Tracing a nanobody's interface with a RelE/StbE family toxin

The target was an Actinomycetes addiction module toxin of the RelE/StbE family, possibly a single domain: MTYRVEFSPSASRQFRKLDGSARRRIQGAIELLQGEPRPSGAKKLVGGDGEWRVRTGDYRIIYEIHDDVLLVLVLAVGHRREIYQRL

The starting binder was a 125-residue nanobody: DVQLVESGGGSVQAGGSLRLSCAASGKLSNDVIMGWFRQAPGKEREGVAAGDSDDGSTYYADSVKGRFTVSLDNAENTVYLQMNSLKPEDTALYYCAAVDMKYSLLRDEYGINYWGQGTQVTVSS

Modelled complex:
């Protein structure tokens, strides 16, 4: 069973700011989510509405899973160092 | 919301040690980076050390490597800074800081999300 993927407007903007190698790495991780939206490396984030997070290298992908319509909605993508710049 | 409360500051002679603690209260996610900054009078605030709660990675300023150790207690949402071999130039106001990676990514915001009030460290010669 294969989930389709959509990006929120903010996730789309974040993704387009990344360089080509980062985009390819993140796209590869997202393709794995289409086959298994809850892989063993995924973390369910607390304090929200059921968001999930996977990592690929220093990148994080935050997403929702909508099993009823087989949708992975990507909410955010980003690099650990770009968010955490003050050290 | 989230409050960071530092403790452990004080006065010590050069060569001495201090251990700082910072406990977070409120709703941090389970994907946070916590760490320490410092500011001496007349200087810009600088990063000292940080730990990533997710993978245990640590980061240190070059000036403190080998002397300071950061550690996290994820169960207590607490970060520590063990400061050994203290020097007068370590004298500063030390701030606890936290970045909630969920909050930062979902809001497309960079920088430190939460700051403590600071705890003074004074190292005399």
């Amino acid at each position: 069973m294969t989930y389709r993927v959509e990006f929120s407007p903010s996730a789309s903007r974040q993704f387009r700011k990344l360089d080509g190698s980062a985009r390819r790495r993140i796209q590869g991780a997202i393709e794995l989510l289409q086959g298994e939206p809850r892989p063993s490396g995924a973390k369910k984030l607390v304090g929200g509405d059921g968001e999930w997070r996977v990592r690929t290298g220093d990148y994080r992908i935050i997403y929702e899973i909508h099993d009823d319509v087989l949708l992975v909605l990507v909410l955010a993508v980003g690099h650990r160092r770009e968010i955490y710049q003050r050290l | 919301d989230v409050q960071l409360v530092e403790s452990g500051g004080g006065s010590v002679q050069a060569g001495g040690s201090l251990r700082l603690s910072c406990a977070a209260s409120g709703k941090l996610s389970n994907d946070v980076i916590m760490g320490w900054f410092r500011q001496a009078p007349g200087k810009e605030r600088e990063g000292v050390a940080a730990g990533d709660s997710d993978d245990g990675s640590t980061y240190y300023a070059d000036s403190v490597k080998g002397r300071f150790t950061v550690s996290l207690d994820n169960a207590e949402n607490t970060v520590y800074l063990q400061m050994n071999s203290l020097k007068p130039e370590d004298t500063a106001l030390y701030y606890c800081a936290a970045v909630d990676m969920k909050y930062s990514l979902l809001r497309d915001e960079y920088g430190i999300n939460y700051w403590g009030q600071g705890t003074q460290v004074t190292v005399s010669s």

The target site combined strands bearing Arg53, Arg55, Arg60 and Ile62, loops around Lys43 and Arg80, and helical residues including Gln14, Ile83 and Tyr84. Numbering is sequential along each chain, with no antibody scheme applied. All structures and binding outcomes were computed by a model, not measured. Each trial made swaps in the incumbent, the best binder up to that point.

1. Tyrosine 103 to lysine changed a CDR3 residue with no lasting target contact. The variant's predicted interaction kept about the strength of the incumbent, the starting design. Lysine found no partner either, which probably explains the indifference.

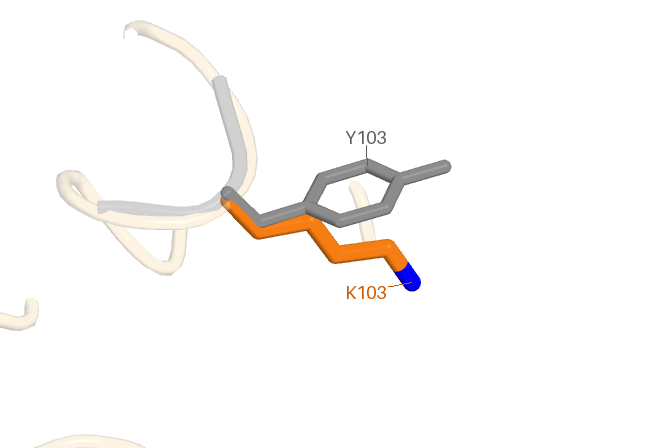
Tyrosine 103 to lysine, with no target residue near enough to draw; close-ups show old side chains gray, new ones orange and target residues blue. Only one of the repeated predictions is pictured each time, with dashes for its possible hydrogen bonds; the text counts only contacts that most of the models share.

2. Asparagine 30 to aspartate came with serine 104 to alanine. In CDR1, Asn30 had nestled against the target's Lys43–Val46 loop and hydrogen-bonded to its backbone, while Ser104 had no regular partner. Predicted binding favored the incumbent by far. The variant could not be placed reliably. Aspartate lacks asparagine's hydrogen-bond donor, a possible cause, though the swaps were not separated here.

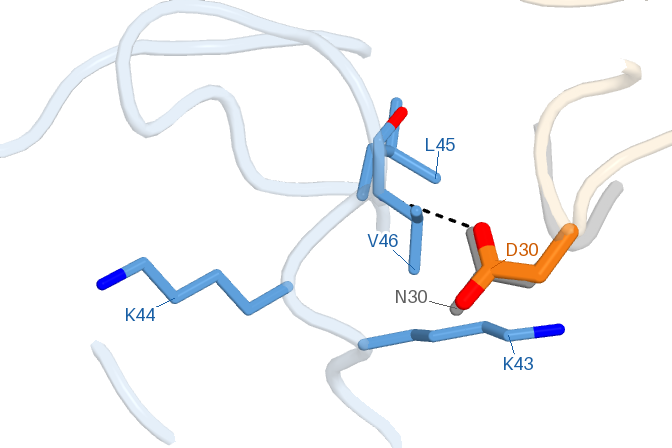
Asparagine 30 to aspartate, beside target Lys43, Lys44, Leu45 and Val46.

3. Serine 57 to arginine was paired with tyrosine 103 to lysine. Ser57, in CDR2, had grazed target Arg80, and Tyr103 was unengaged. The model expected binding to hold. Arg57 formed a salt bridge with target Asp58 but lay against the like-charged Arg80, so attraction and repulsion may have cancelled.

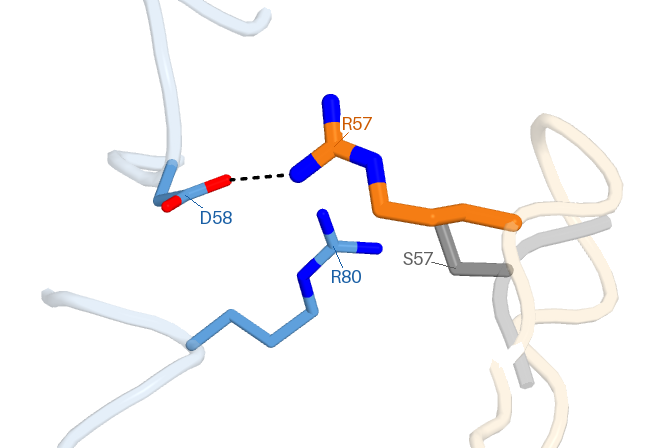
Serine 57 to arginine, with target Asp58 and Arg80.

4. Alanine 50 to arginine accompanied leucine 105 to isoleucine. Ala50 had brushed target Tyr84 and Leu87. Leu105 had rested on target Arg60, Ile62 and Gly78, its backbone bonded to Gln14. The variant was predicted to be about equally effective. Ile105 kept those contacts and added target Ala76, Val77 and Ile83, while Arg50 met Tyr84 and binder Tyr59 lost it. Extra contacts apparently brought no net benefit.

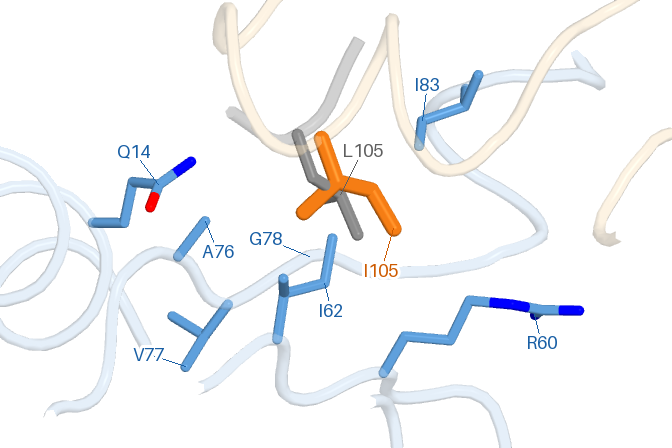
Leucine 105 to isoleucine, among target Gln14, Arg60, Ile62, Ala76 to Gly78 and Ile83.

5. Valine 99 to alanine shortened a CDR3 side chain that leaned on target Ile83. The computed verdict was a worse binder. Alanine still reached Ile83, but probably filled that hydrophobic space less well.

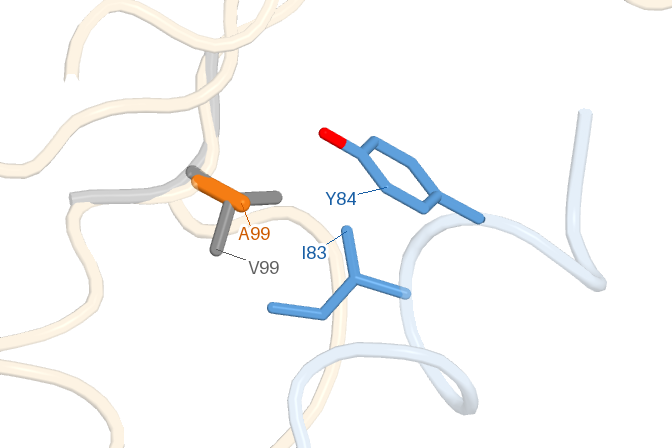
Valine 99 to alanine, near target Ile83 and Tyr84.

6. Asparagine 30 to serine revisited the residue bonded to the backbone of target Lys43, Lys44 and Val46. With this swap, the model suggested, binding would be severely compromised. No dependable pose emerged. This swap stood alone, so the loop probably needs both the reach and the hydrogen bonding of asparagine's amide.

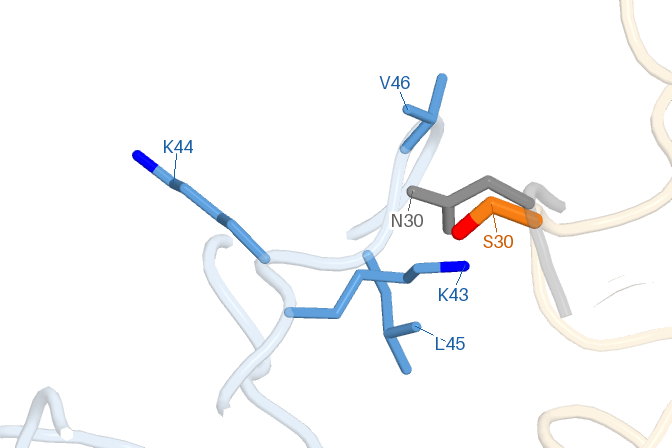
Asparagine 30 to serine, beside the target's Lys43–Val46 loop.

7. Isoleucine 33 to tryptophan enlarged a CDR1 residue touching target Arg80 and Tyr84. The predicted interaction roughly matched the incumbent's. Tryptophan kept Tyr84 and exchanged Arg80 for Ile83, seemingly an even trade.

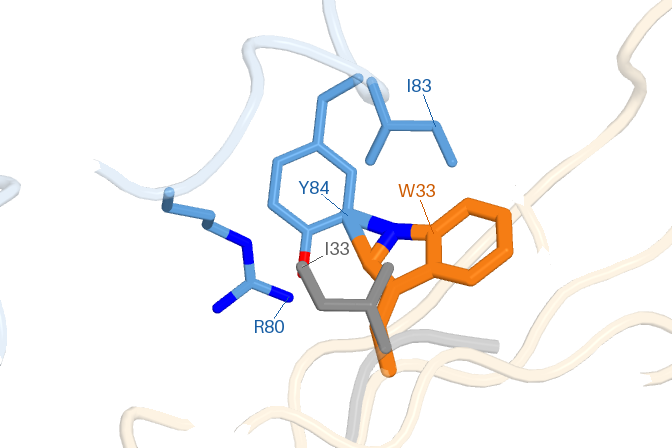
Isoleucine 33 to tryptophan, with target Arg80, Ile83 and Tyr84.

8. Aspartate 52 to glutamine neutralized a CDR2 residue salt-bridged to target Arg60 and Arg80. The advantage in predicted binding went to the incumbent. Glutamine retained only a hydrogen bond to Arg80, suggesting that a polar group could not replace a negative charge between these arginines.

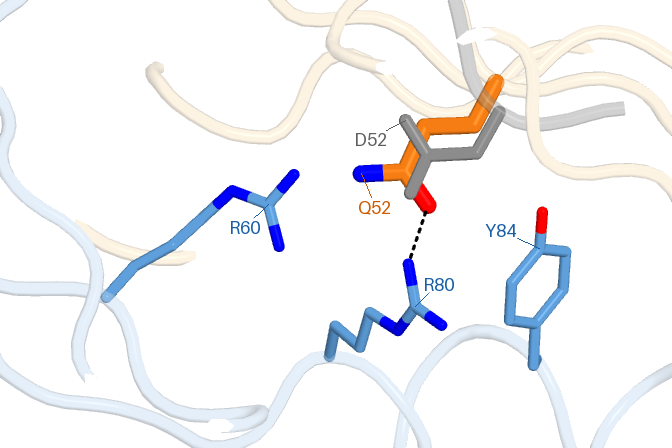
Aspartate 52 to glutamine, near target Arg60, Arg80 and Tyr84.

9. Lysine 102 to arginine joined tyrosine 103 to lysine. Lys102 had touched target Leu45, bonded to the backbone of Val46 and Gly47, and paired with Glu51, while Tyr103 was unengaged. The model expected binding to rise, and both swaps entered the incumbent. Arg102 kept Leu45 and Glu51, lost the backbone bonds and added contact with target Gly48. Lys103 remained free and had been neutral alone, so arginine's broad, flat charged group was the likelier cause.

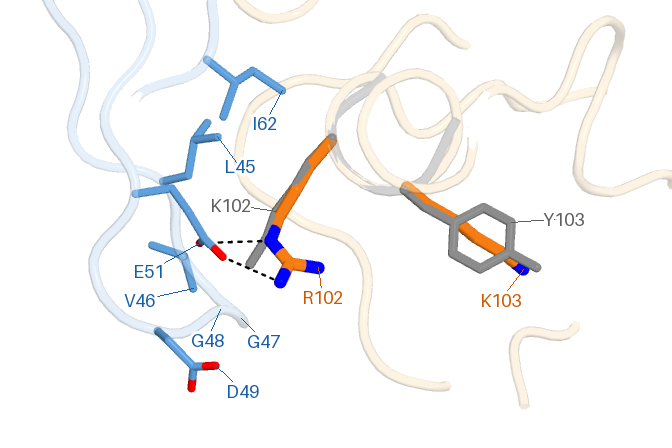
Lysine 102 to arginine and tyrosine 103 to lysine, with target Leu45 to Asp49, Glu51 and Ile62.

10. Serine 57 to arginine again replaced the residue grazing target Arg80. This variant was a stronger predicted binder and became the incumbent. Arg57 bridged to target Asp58, still near Arg80 but without pressing on it. Binder Asp54 gained a bridge to target Arg60, while binder Asp55 lost its bridge to Arg80. Only position 102 differed from the variant in trial 3, so the benefit seemed to depend on context.

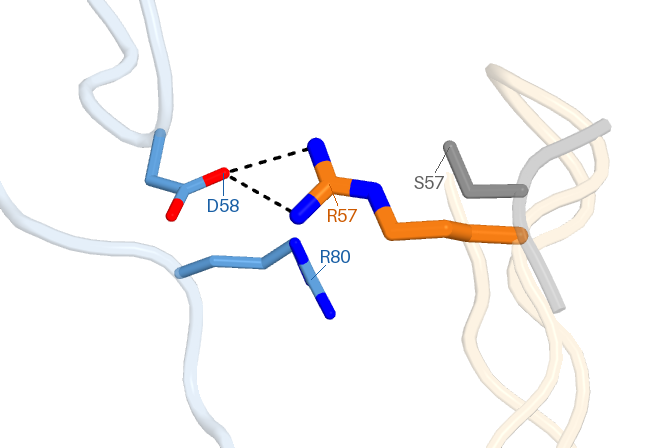
Serine 57 to arginine, beside target Asp58 and Arg80.

11. Tyrosine 110 to phenylalanine removed the hydroxyl from a CDR3 residue that now lay against target Arg81 and hydrogen-bonded to it. The model judged this a worse binder. The ring stayed in contact, but the hydrogen bond vanished, as did binder Asp108's salt bridge to Arg81. The hydroxyl may have helped position that arginine.

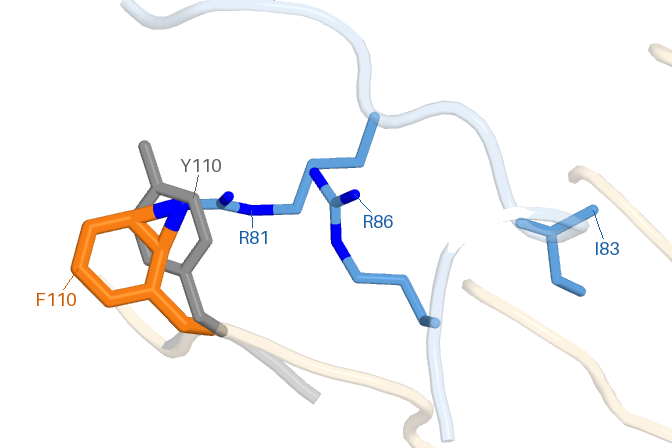
Tyrosine 110 to phenylalanine, near target Arg81, Ile83 and Arg86.

12. Valine 99 to leucine and leucine 105 to lysine altered the residues resting, respectively, on target Ile83 and on Arg60, Ile62 and Gly78. Together they were expected to compromise binding badly. The model found no convincing arrangement. Lysine would bring positive charge to a partly hydrophobic patch beside Arg60, although either swap could have contributed.

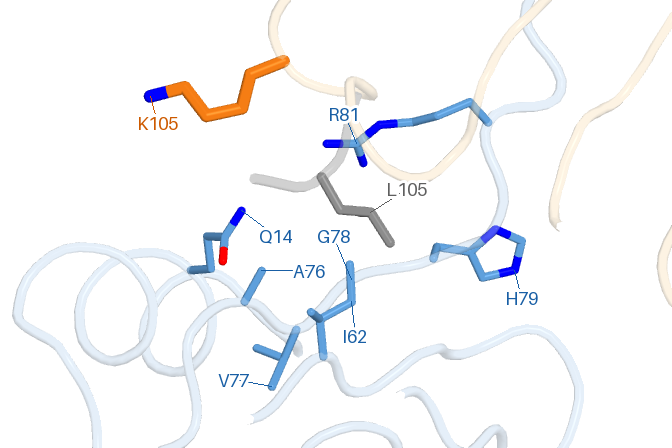
Leucine 105 to lysine, overlaid on the earlier design's pose, with target Gln14, Ile62, Ala76 to His79 and Arg81.

13. Valine 99 to leucine, alone, lengthened the side chain against target Ile83. The predicted interaction lost strength. Leucine kept that contact, but binder Tyr110 no longer rested on target Arg81. With both smaller and larger replacements disfavored, valine's size and branching probably fitted best.

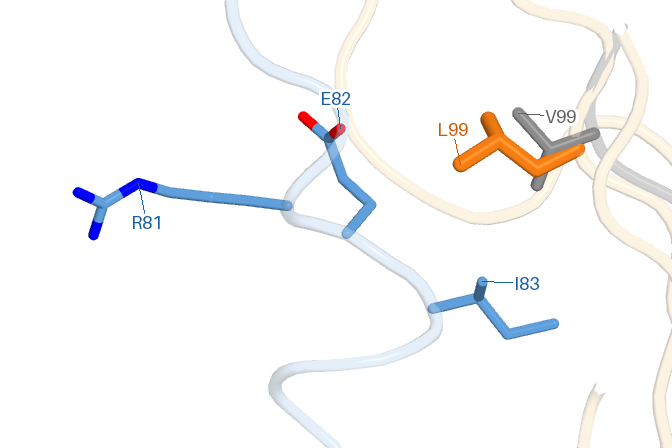
Valine 99 to leucine, with target Arg81, Glu82 and Ile83.

14. Arginine 57 to asparagine came with isoleucine 112 to leucine. Arg57 had bridged to target Asp58, and Ile112 had touched target Ile83. The incumbent held a large advantage in predicted binding. Asn57 merely skimmed target Arg80, Leu112 had no stable partner, and binder Met101 and Asp108 lost contact with target Arg81. The damage could not be assigned to either swap alone.

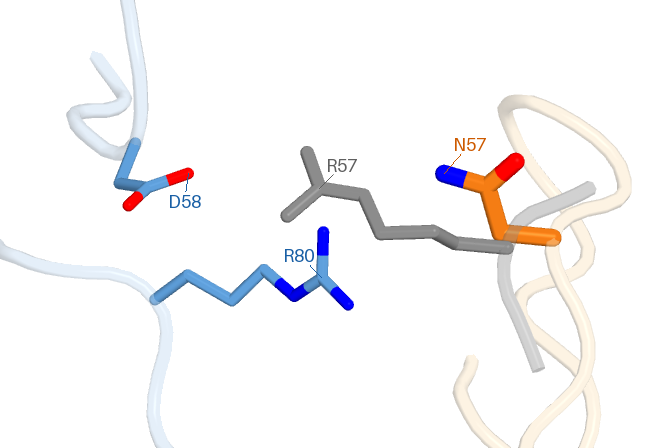
Arginine 57 to asparagine, near target Asp58 and Arg80.

15. Valine 99 to leucine was combined with asparagine 113 to valine. Val99 had met target Ile83, while Asn113 had no consistent contact. The model expected binding to fall sharply. Leu99 kept Ile83 and Val113 brushed target Arg86, while other contacts with target Arg60, Arg81 and Tyr84 were lost. The drop exceeded that for Leu99 alone, implicating Val113, though its own contacts did not explain why.

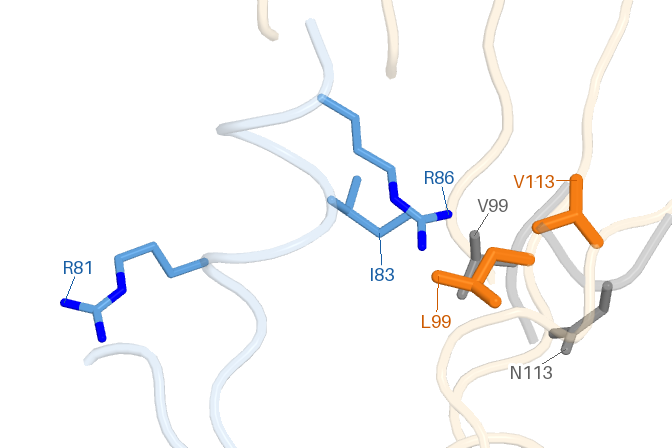
Valine 99 to leucine and asparagine 113 to valine, with target Arg81, Ile83 and Arg86.

16. Aspartate 108 to glutamate extended a CDR3 residue hydrogen-bonded to target Gln14 and salt-bridged to Lys17 and Arg81. The variant was a weaker predicted binder. Glutamate still touched Gln14 but gave up those bonds for a bridge to target Arg13. The charge was unchanged, so its placement probably mattered.

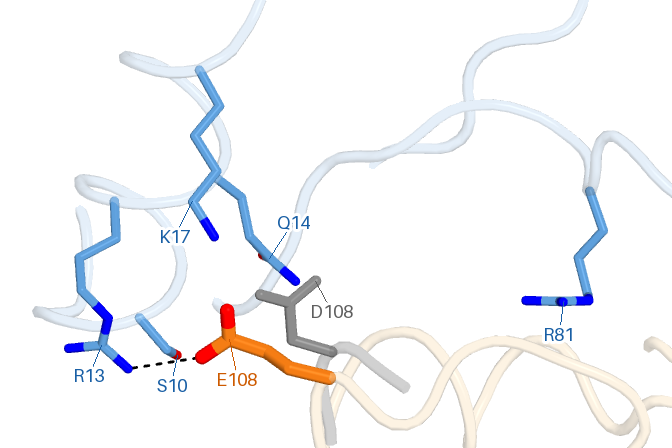
Aspartate 108 to glutamate, among target Ser10, Arg13, Gln14, Lys17 and Arg81.

17. Leucine 105 to lysine accompanied tyrosine 110 to phenylalanine. Leu105 had covered target Arg60, Ile62 and Gly78, and Tyr110 had bonded to target Arg81. The computed verdict was a far worse binder, with no trustworthy pose. As in trial 12, adding Lys105 deepened the loss seen with its companion swap alone, suggesting that this patch disfavors positive charge.

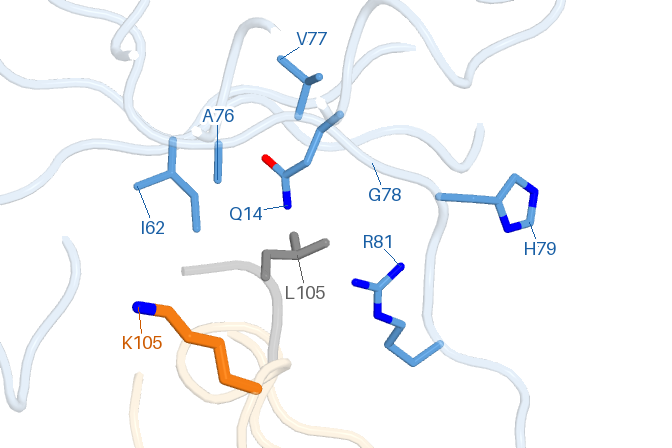
Leucine 105 to lysine, superimposed on the earlier design's pose, with target Gln14, Ile62, Ala76 to His79 and Arg81.

The best design came from trial 10 and carried Arg57, Arg102 and Lys103: DVQLVESGGGSVQAGGSLRLSCAASGKLSNDVIMGWFRQAPGKEREGVAAGDSDDGRTYYADSVKGRFTVSLDNAENTVYLQMNSLKPEDTALYYCAAVDMRKSLLRDEYGINYWGQGTQVTVSS

It was predicted to bind far better than the starting nanobody, with moderate confidence in the modelled interface.

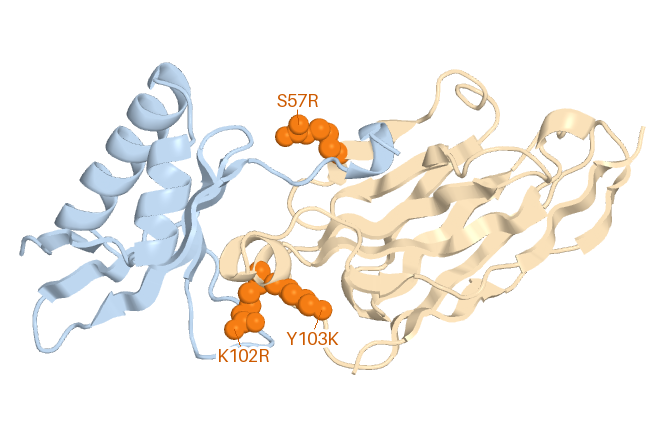
The final complex, target pale blue and binder pale orange, with side chains that differ from the start as orange spheres.

For this largely basic site, the predictions favor well-placed binder aspartates: Asp52 between target Arg60 and Arg80, and Asp108 by Lys17 and Arg81. Binder Asp31, Asp54 and Asp55 also formed salt bridges but went untested. Arginine is favored at binder positions 57 and 102 together, facing the target's acidic Asp58 and Glu51.

The predictions also favor binder Asn30 against the Lys43–Val46 backbone, Tyr110 with its hydroxyl toward target Arg81, Val99 against target Ile83, and a branched hydrophobic residue at 105 over target Ile62. Binder positions 33 and 103 appeared tolerant. They argue against replacing Asn30, neutralizing Asp52, lengthening Asp108, resizing Val99, removing Tyr110's hydroxyl or putting lysine at 105.